Designing a small helical binder for a Micromonospora PIN domain protein

This site on a PIN domain-containing protein from Micromonospora poses a mixed chemical problem. A largely nonpolar helical patch lies beside loops bearing both positive and negative charges, so a binder must cover greasy side chains without leaving charged ones buried and unpaired.

Target sequence: MRTEAERYDRAGQLVVLDTTVFIHHDLKFEELNIASILGTRADPIRILLPMMVIDELDGQKRAGRDEARWRAGHATAVIDRRVTWPAGEGVLRSDGVGTLMTGGDGLGEVTLRVLLDPPGHVRLPIPNDEIIDRALAAQLVAGRPVTLVTYDTGQNMRAQAAGLTVIS

Starting binder, 77 residues: SNRFEKIAELVKEKLGKGLAYALNFVKKLVKAAKEHGLSKRVVRIFERMLEVLEKYDEVDEKLKKEIGKLAKELVAQ

Modelled complex:
């Protein structure tokens, strides 16, 4: 039986995308060049999806403006299609090392993992604080850095104050 | 060619991160080169990189020099 820590054994950069990335990035989630965002070339990327982010995207599907509704619908559909249960994991992009043979970038594998709320966890009152809390918890369990990507200035400040690596 | 310069840079970058990173990456290069039908000479250069990496327990100056030589051979293709 695998422990929670063993679920982080696969190499790769651990990253949390907050809701603003899904809603406000120029490209759709499935088209997002995460390697470029992180400044990496061939390293695997492990996207962690706290349930707070999933719930916020679901909220945008109902209450968001037209573009936010559409982007939230797309992102949640991709996550739903790619992630399988009970593991809560999936592949967003297969390893692209072969593209190096034809002059491509050789981008590494990109995976998804839904981070369910732990048993007994009480969410923090502010969603942005909750997302940071979940990223810090993942960092502790994994024993290596988790990067937060956000387009929200306040979230950038909160995450830096908490000691996370942040890309904005 | 430009693609082989890019590959050589990546091999050196992975070696700088550690032996396991370089081993994993070069194994993928050997497989991909065969699948894409690259020349026997190029495939053999990748295979020699893998053989060299497999002889070491950790990255040291000697390993870096051996990989550097093979990287130069690769770029010359």
């Amino acid at each position: 039986m695998r422990t929670e820590a063993e679920r982080y054994d696969r190499a790769g950069q651990l990253v949390v995308l907050d809701t603003t990335v899904f809603i406000h990035h120029d490209l759709k989630f499935e088209e997002l060049n995460i390697a470029s965002i992180l400044g990496t070339r061939a390293d695997p990327i492990r996207i962690l999806l706290p349930m707070m982010v999933i719930d916020e995207l679901d909220g945008q599907k109902r209450a968001g403006r037209d573009e936010a509704r559409w982007r939230a619908g797309h992102a949640t559909a991709v996550i739903d299609r790619r992630v399988t249960w009970p593991a809560g994991e999936g592949v967003l992009r297969s390893d692209g090392v072969g593209t190096l043979m034809t002059g491509g970038d050789g981008l590494g594998e990109v995976t998804l993992r839904v981070l369910l709320d732990p048993p007994g966890h009480v969410r923090l009152p502010i969603p942005n604080d909750e997302i940071i809390d979940r990223a810090l918890a993942a960092q502790l369990v994994a024993g290596r850095p988790v990067t937060l990507v956000t387009y929200d200035t306040g979230q950038n400040m909160r995450a830096q104050a908490a000691g996370l690596t942040v890309i904005s | 060619s430009n693609r082989f310069e890019k590959i050589a840079e990546l091999v050196k970058e992975k070696l700088g991160k550690g032996l396991a990173y370089a081993l994993n990456f070069v194994k993928k290069l050997v497989k991909a080169a065969k699948e894409h039908g690259l020349s026997k000479r190029v495939v053999r250069i990748f295979e020699r990189m893998l053989e060299v990496l497999e002889k070491y327990d950790e990255v040291d100056e000697k390993l870096k020099k051996e990989i550097g030589k093979l990287a130069k051979e690769l770029v010359a293709q």

The structures and binding outcomes described here are all computed, not measured.

At the start, the binder's first two helices lie against target V97, L100 and M101, with salt bridges to target R41, D43, D95 and D105. Each variant is made from the running best and compared with it. Residues belong to the binder unless marked as the target's.

Problem: What does E9S, in helix 1, do?

Solution: Predicted binding is about the same. The salt bridge to target R41 becomes a serine hydrogen bond, which suggests that a neutral polar partner can suffice here. The starting design stays.

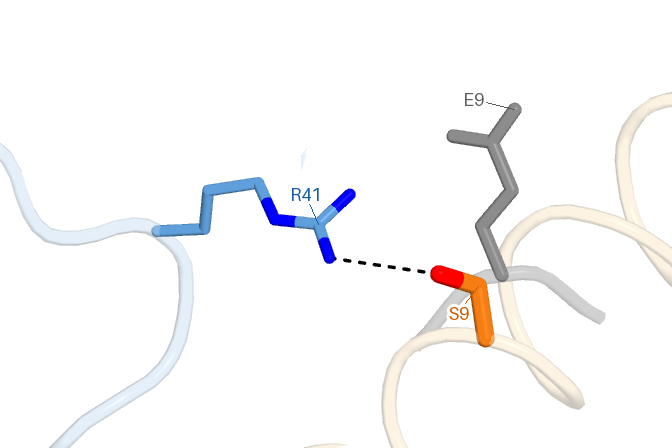
E9S near target R41, with the old side chain gray, the new one orange and target residues blue, as in all the close-ups. These views use one predicted model apiece and draw its polar contacts as dashes; the description keeps to bonds found in a majority of the models.

Problem: How does I7V+K14I, both in helix 1, fare?

Solution: It is predicted to bind far worse and is dropped. I7 rested against target L100, while K14 touched target A42 and paired with target D43. The variant has no reliable placement, so lost bulk and lost charge are both only possible causes.

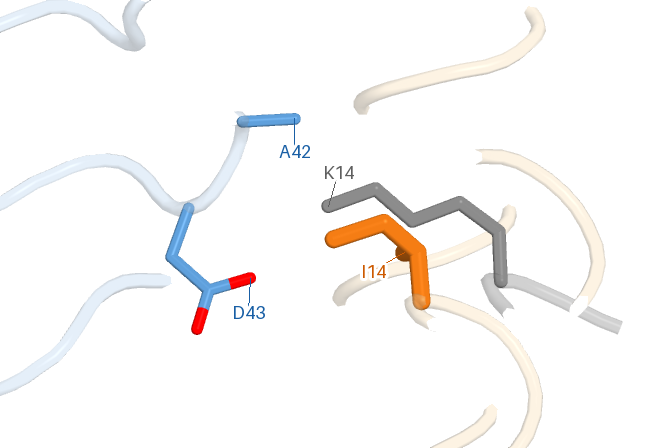
K14I with target A42 and D43.

Problem: What follows from I7V+K17R, also in helix 1?

Solution: The modelled interface deteriorates. R17 keeps the salt bridge to target D43, but the shorter V7 only grazes target L100 and M101. Salt bridges from K6 to target D105 and E13 to target R41 also disappear. Looser packing is a plausible cause, though neither mutation is tested alone. The pair is discarded.

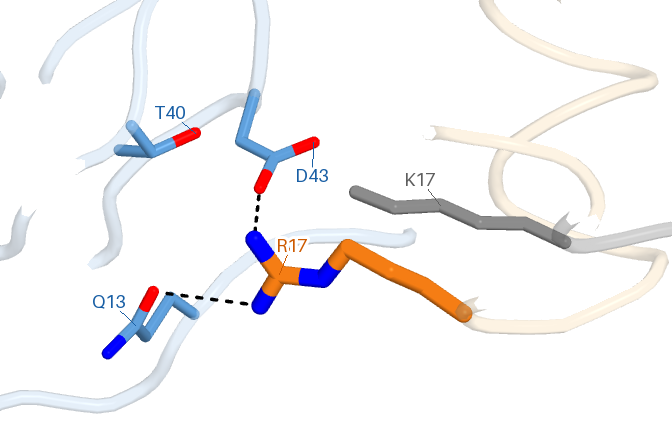
K17R with target Q13, T40 and D43.

Problem: What happens with L10V+K28F, spanning helices 1 and 2?

Solution: The pair is computed to be highly unfavorable and is not kept. L10 lay against target R41, A42 and L100; K28 touched target V97 and paired with target D95. Valine has less reach and phenylalanine has no charge, but with no dependable bound structure, the blame cannot be assigned.

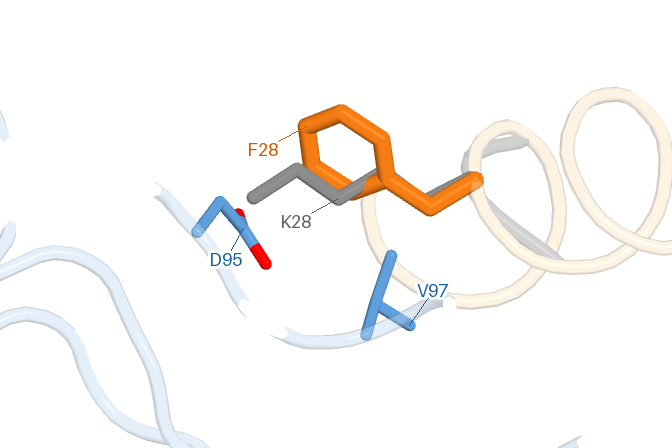
K28F laid onto the earlier design's pose, with target D95 and V97.

Problem: What is the effect of F25W in helix 2?

Solution: It is predicted to impair binding severely. F25 sat against target V97 and L100, and the variant cannot be placed with confidence. The larger indole may not fit that space. F25 stays.

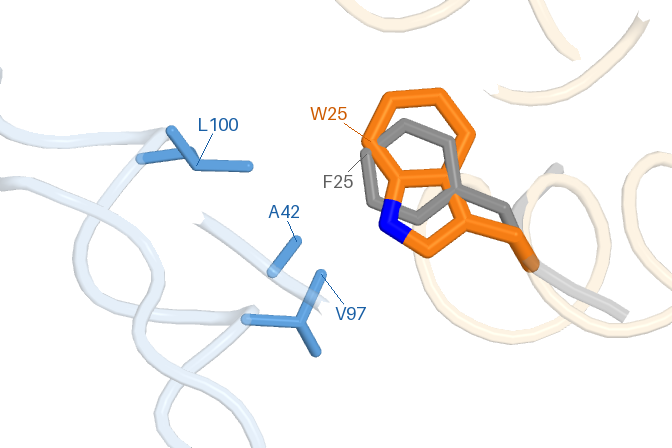
F25W laid onto the earlier design's pose, with target A42, V97 and L100.

Problem: How does N24Y, in helix 2, compare?

Solution: It is predicted to bind better and becomes the running best. N24 made no lasting target contact, whereas tyrosine reaches target P44 and E109 and hydrogen-bonds to the latter's backbone. Aromatic rings sit well against proline, so the gain probably comes from covering unused surface. I7 also gains contact with target M101, and A20 with target A11.

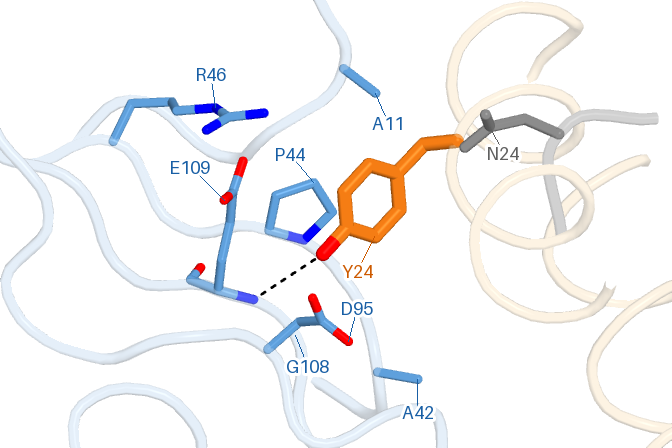
N24Y with target A11, A42, P44, R46, D95, G108 and E109.

Problem: What comes of I7Q+Y21F, in helices 1 and 2?

Solution: The modelled interface deteriorates sharply, and the pair is dropped. The binder adopts a different pose, with Q7 at target Q139 and L140 instead of L100 and M101. Y21 touched target A11, G12 and D43 and hydrogen-bonded to the backbone of target G12; F21 makes no consistent contact. Either the added polarity at 7 or the missing hydroxyl at 21 could be responsible.

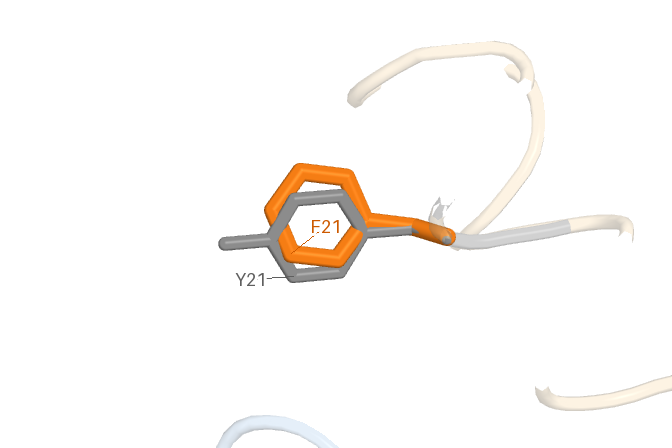
Y21F with the old binder laid onto the new pose and no target residue close enough to draw.

Problem: What does E13I+F46Y, in helices 1 and 3, do?

Solution: Predicted binding is worse. Isoleucine gives up the salt bridge to target R41, while Y46 still touches target M101. I7 and L29 lose contact with target M101 and V97, respectively. The lost charge pair or the new hydroxyl beside methionine might explain this. Neither mutation is kept.

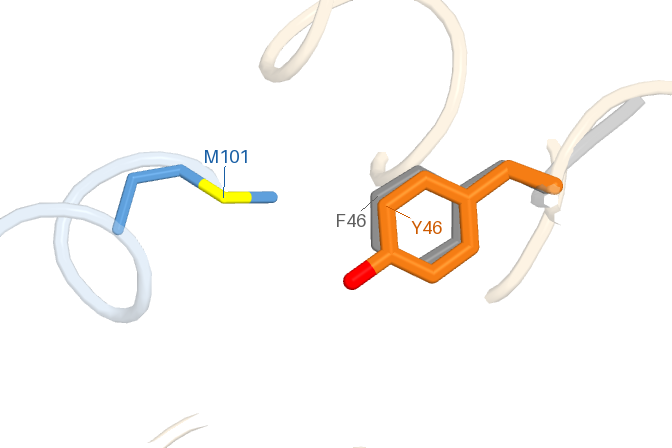
F46Y with target M101.

Problem: How does K17D, in helix 1, fare?

Solution: It is computed to be unfavorable, so K17 stays. A salt bridge to target D43 gives way to neighboring negative charges, and A20 and Y21 lose contact with target A11. Repulsion in place of attraction is the likely reason.

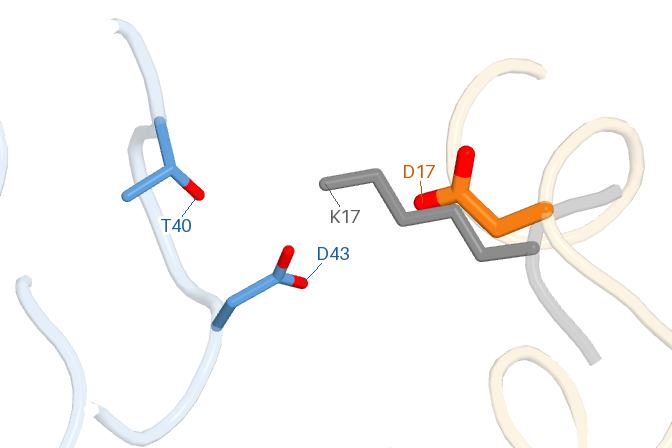
K17D with target T40 and D43.

Problem: What happens with V75A in helix 4?

Solution: The modelled interface is about as good as before. Neither side chain holds a target contact, and small gains and losses elsewhere appear to balance. The mutation is not adopted.

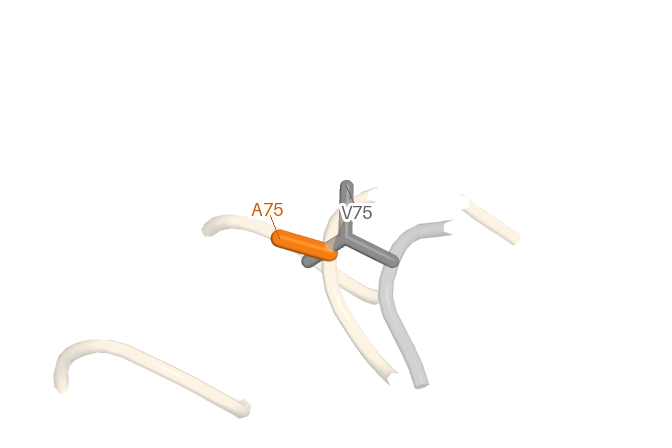
V75A, with no target residue close enough to draw.

Problem: What is the effect of L29T in helix 2?

Solution: The variant is predicted to bind much worse and is set aside. L29 rested on target V97, but T29 meets target L140 in a different pose. Threonine is smaller, more polar and less suited to helices, any of which could unsettle the original fit.

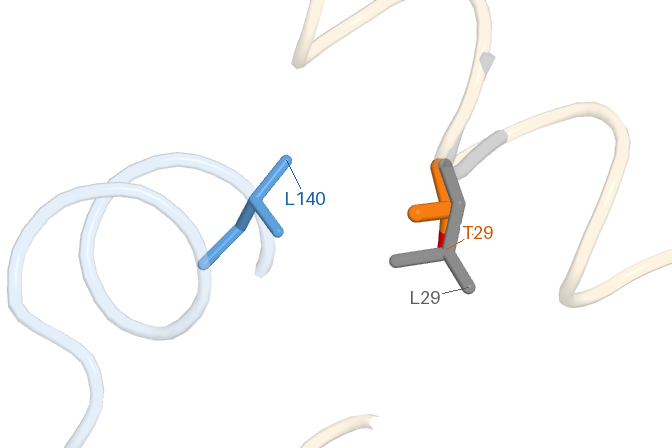
L29T with target L140, the old binder laid onto the new pose.

Problem: How does F46V, in helix 3, compare?

Solution: Predicted binding hardly changes. Valine only brushes target M101, while L29 shifts from target V97 to M101, perhaps compensating. The ring seems dispensable, but the running best is unchanged.

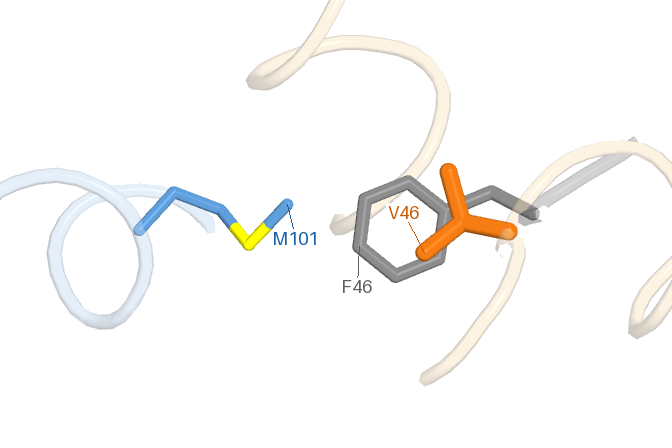
F46V with target M101.

Problem: What follows from Y24M in helix 2?

Solution: It is predicted to impair binding, so Y24 remains. Methionine touches target A11 and P44 but loses both the packing and the hydrogen bond at target E109. A flexible nonpolar chain apparently cannot replace tyrosine's broad ring and polar tip.

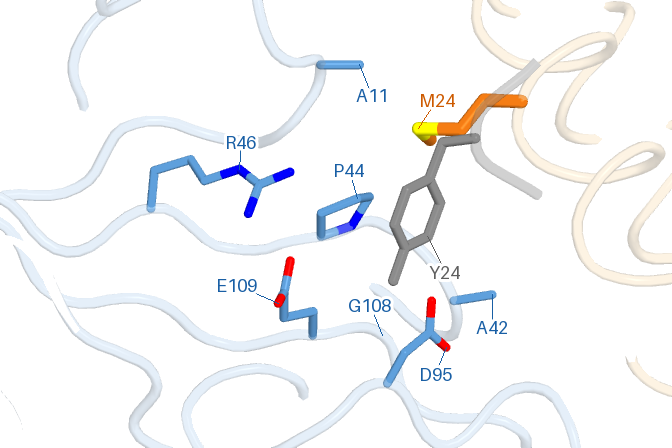
Y24M with target A11, A42, P44, R46, D95, G108 and E109.

Problem: What does L29F, in helix 2, do?

Solution: It is computed to be strongly unfavorable and is dropped. Leucine touched target V97, whereas this variant finds no trustworthy placement. Since threonine also fares poorly, the position probably depends on leucine's size and shape, whether for the interface or the binder's own fold.

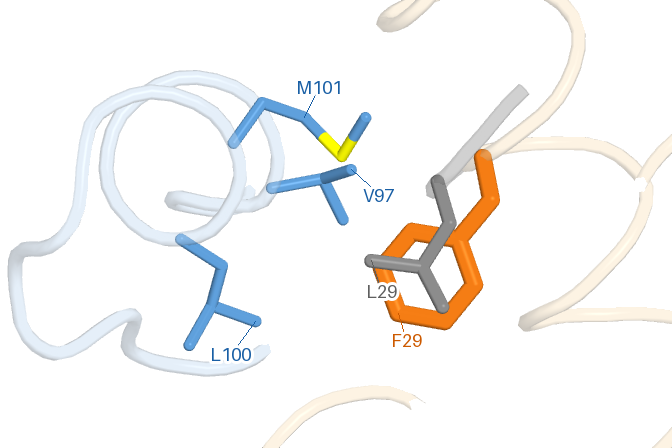
L29F with target V97, L100 and M101.

Problem: What comes of R3N in helix 1?

Solution: Binding is predicted to be much the same. Asparagine loses arginine's packing against target M101 but keeps the hydrogen bond to its backbone, suggesting that charge is unnecessary here. R3 is retained.

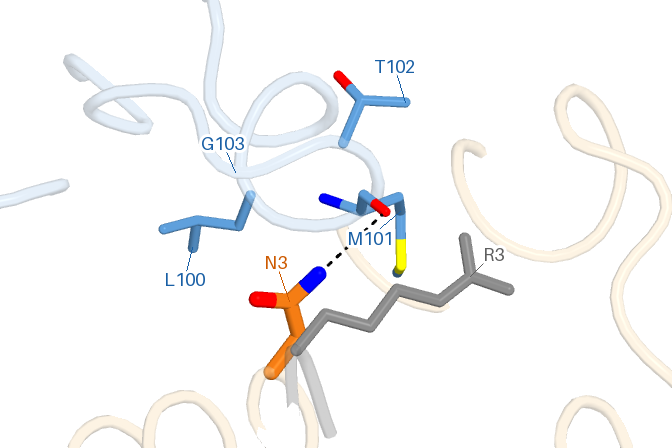
R3N with target L100, M101, T102 and G103.

Problem: How does K14Q+L38K, in helix 1 and the loop after helix 2, fare?

Solution: The modelled interface improves, and this becomes the running best. Q14 still touches target A42, trades the salt bridge with target D43 for a hydrogen bond, and loses the bond to the backbone of target R41. K38 keeps leucine's contact with target M101 and adds a hydrogen bond to its backbone, a job suited to lysine's long chain and amino tip. Y24 loses its hydrogen bond to target E109, so its ring may matter more than that bond. Neither mutation can be credited alone.

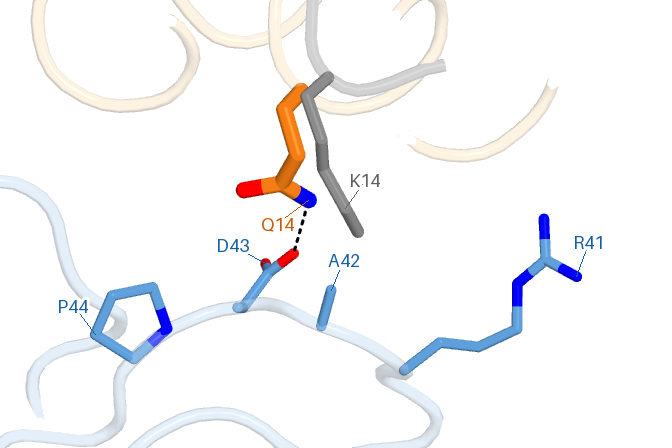
K14Q with target R41, A42, D43 and P44.

The best design overall carries K14Q+N24Y+L38K. It is predicted to bind far better than the start, with a confidently modelled interface.

Final sequence: SNRFEKIAELVKEQLGKGLAYALYFVKKLVKAAKEHGKSKRVVRIFERMLEVLEKYDEVDEKLKKEIGKLAKELVAQ

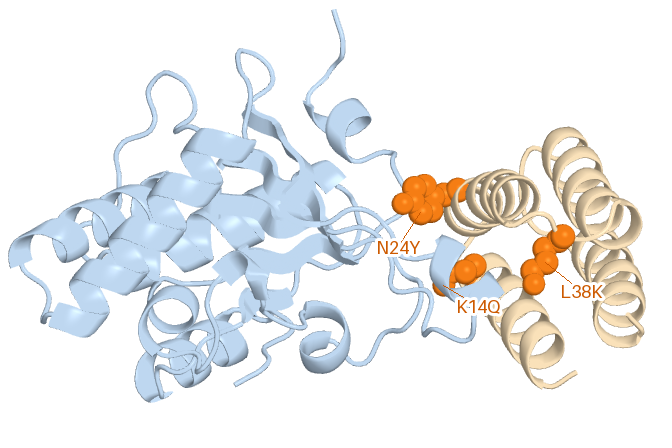
The final complex, with the target pale blue, the binder pale orange and side chains that differ from the start as orange spheres.

For this target, the predictions favor nonpolar side chains against target V97, L100 and M101. F25 and L29 are best kept, and probably I7 and L10, which were changed only in pairs. Beside this patch, they favor tyrosine at 24 against target P44 and E109, and a positive charge at 17 facing target D43. Q14 and K38 are favored together, while E13, Y21 and K28 are sensible to retain on less direct evidence. Positions 3 and 9 tolerate small polar residues, and 46 and 75 smaller nonpolar ones. The changes to avoid are an acid at 17, tryptophan at 25, methionine in place of Y24, and threonine or phenylalanine at 29.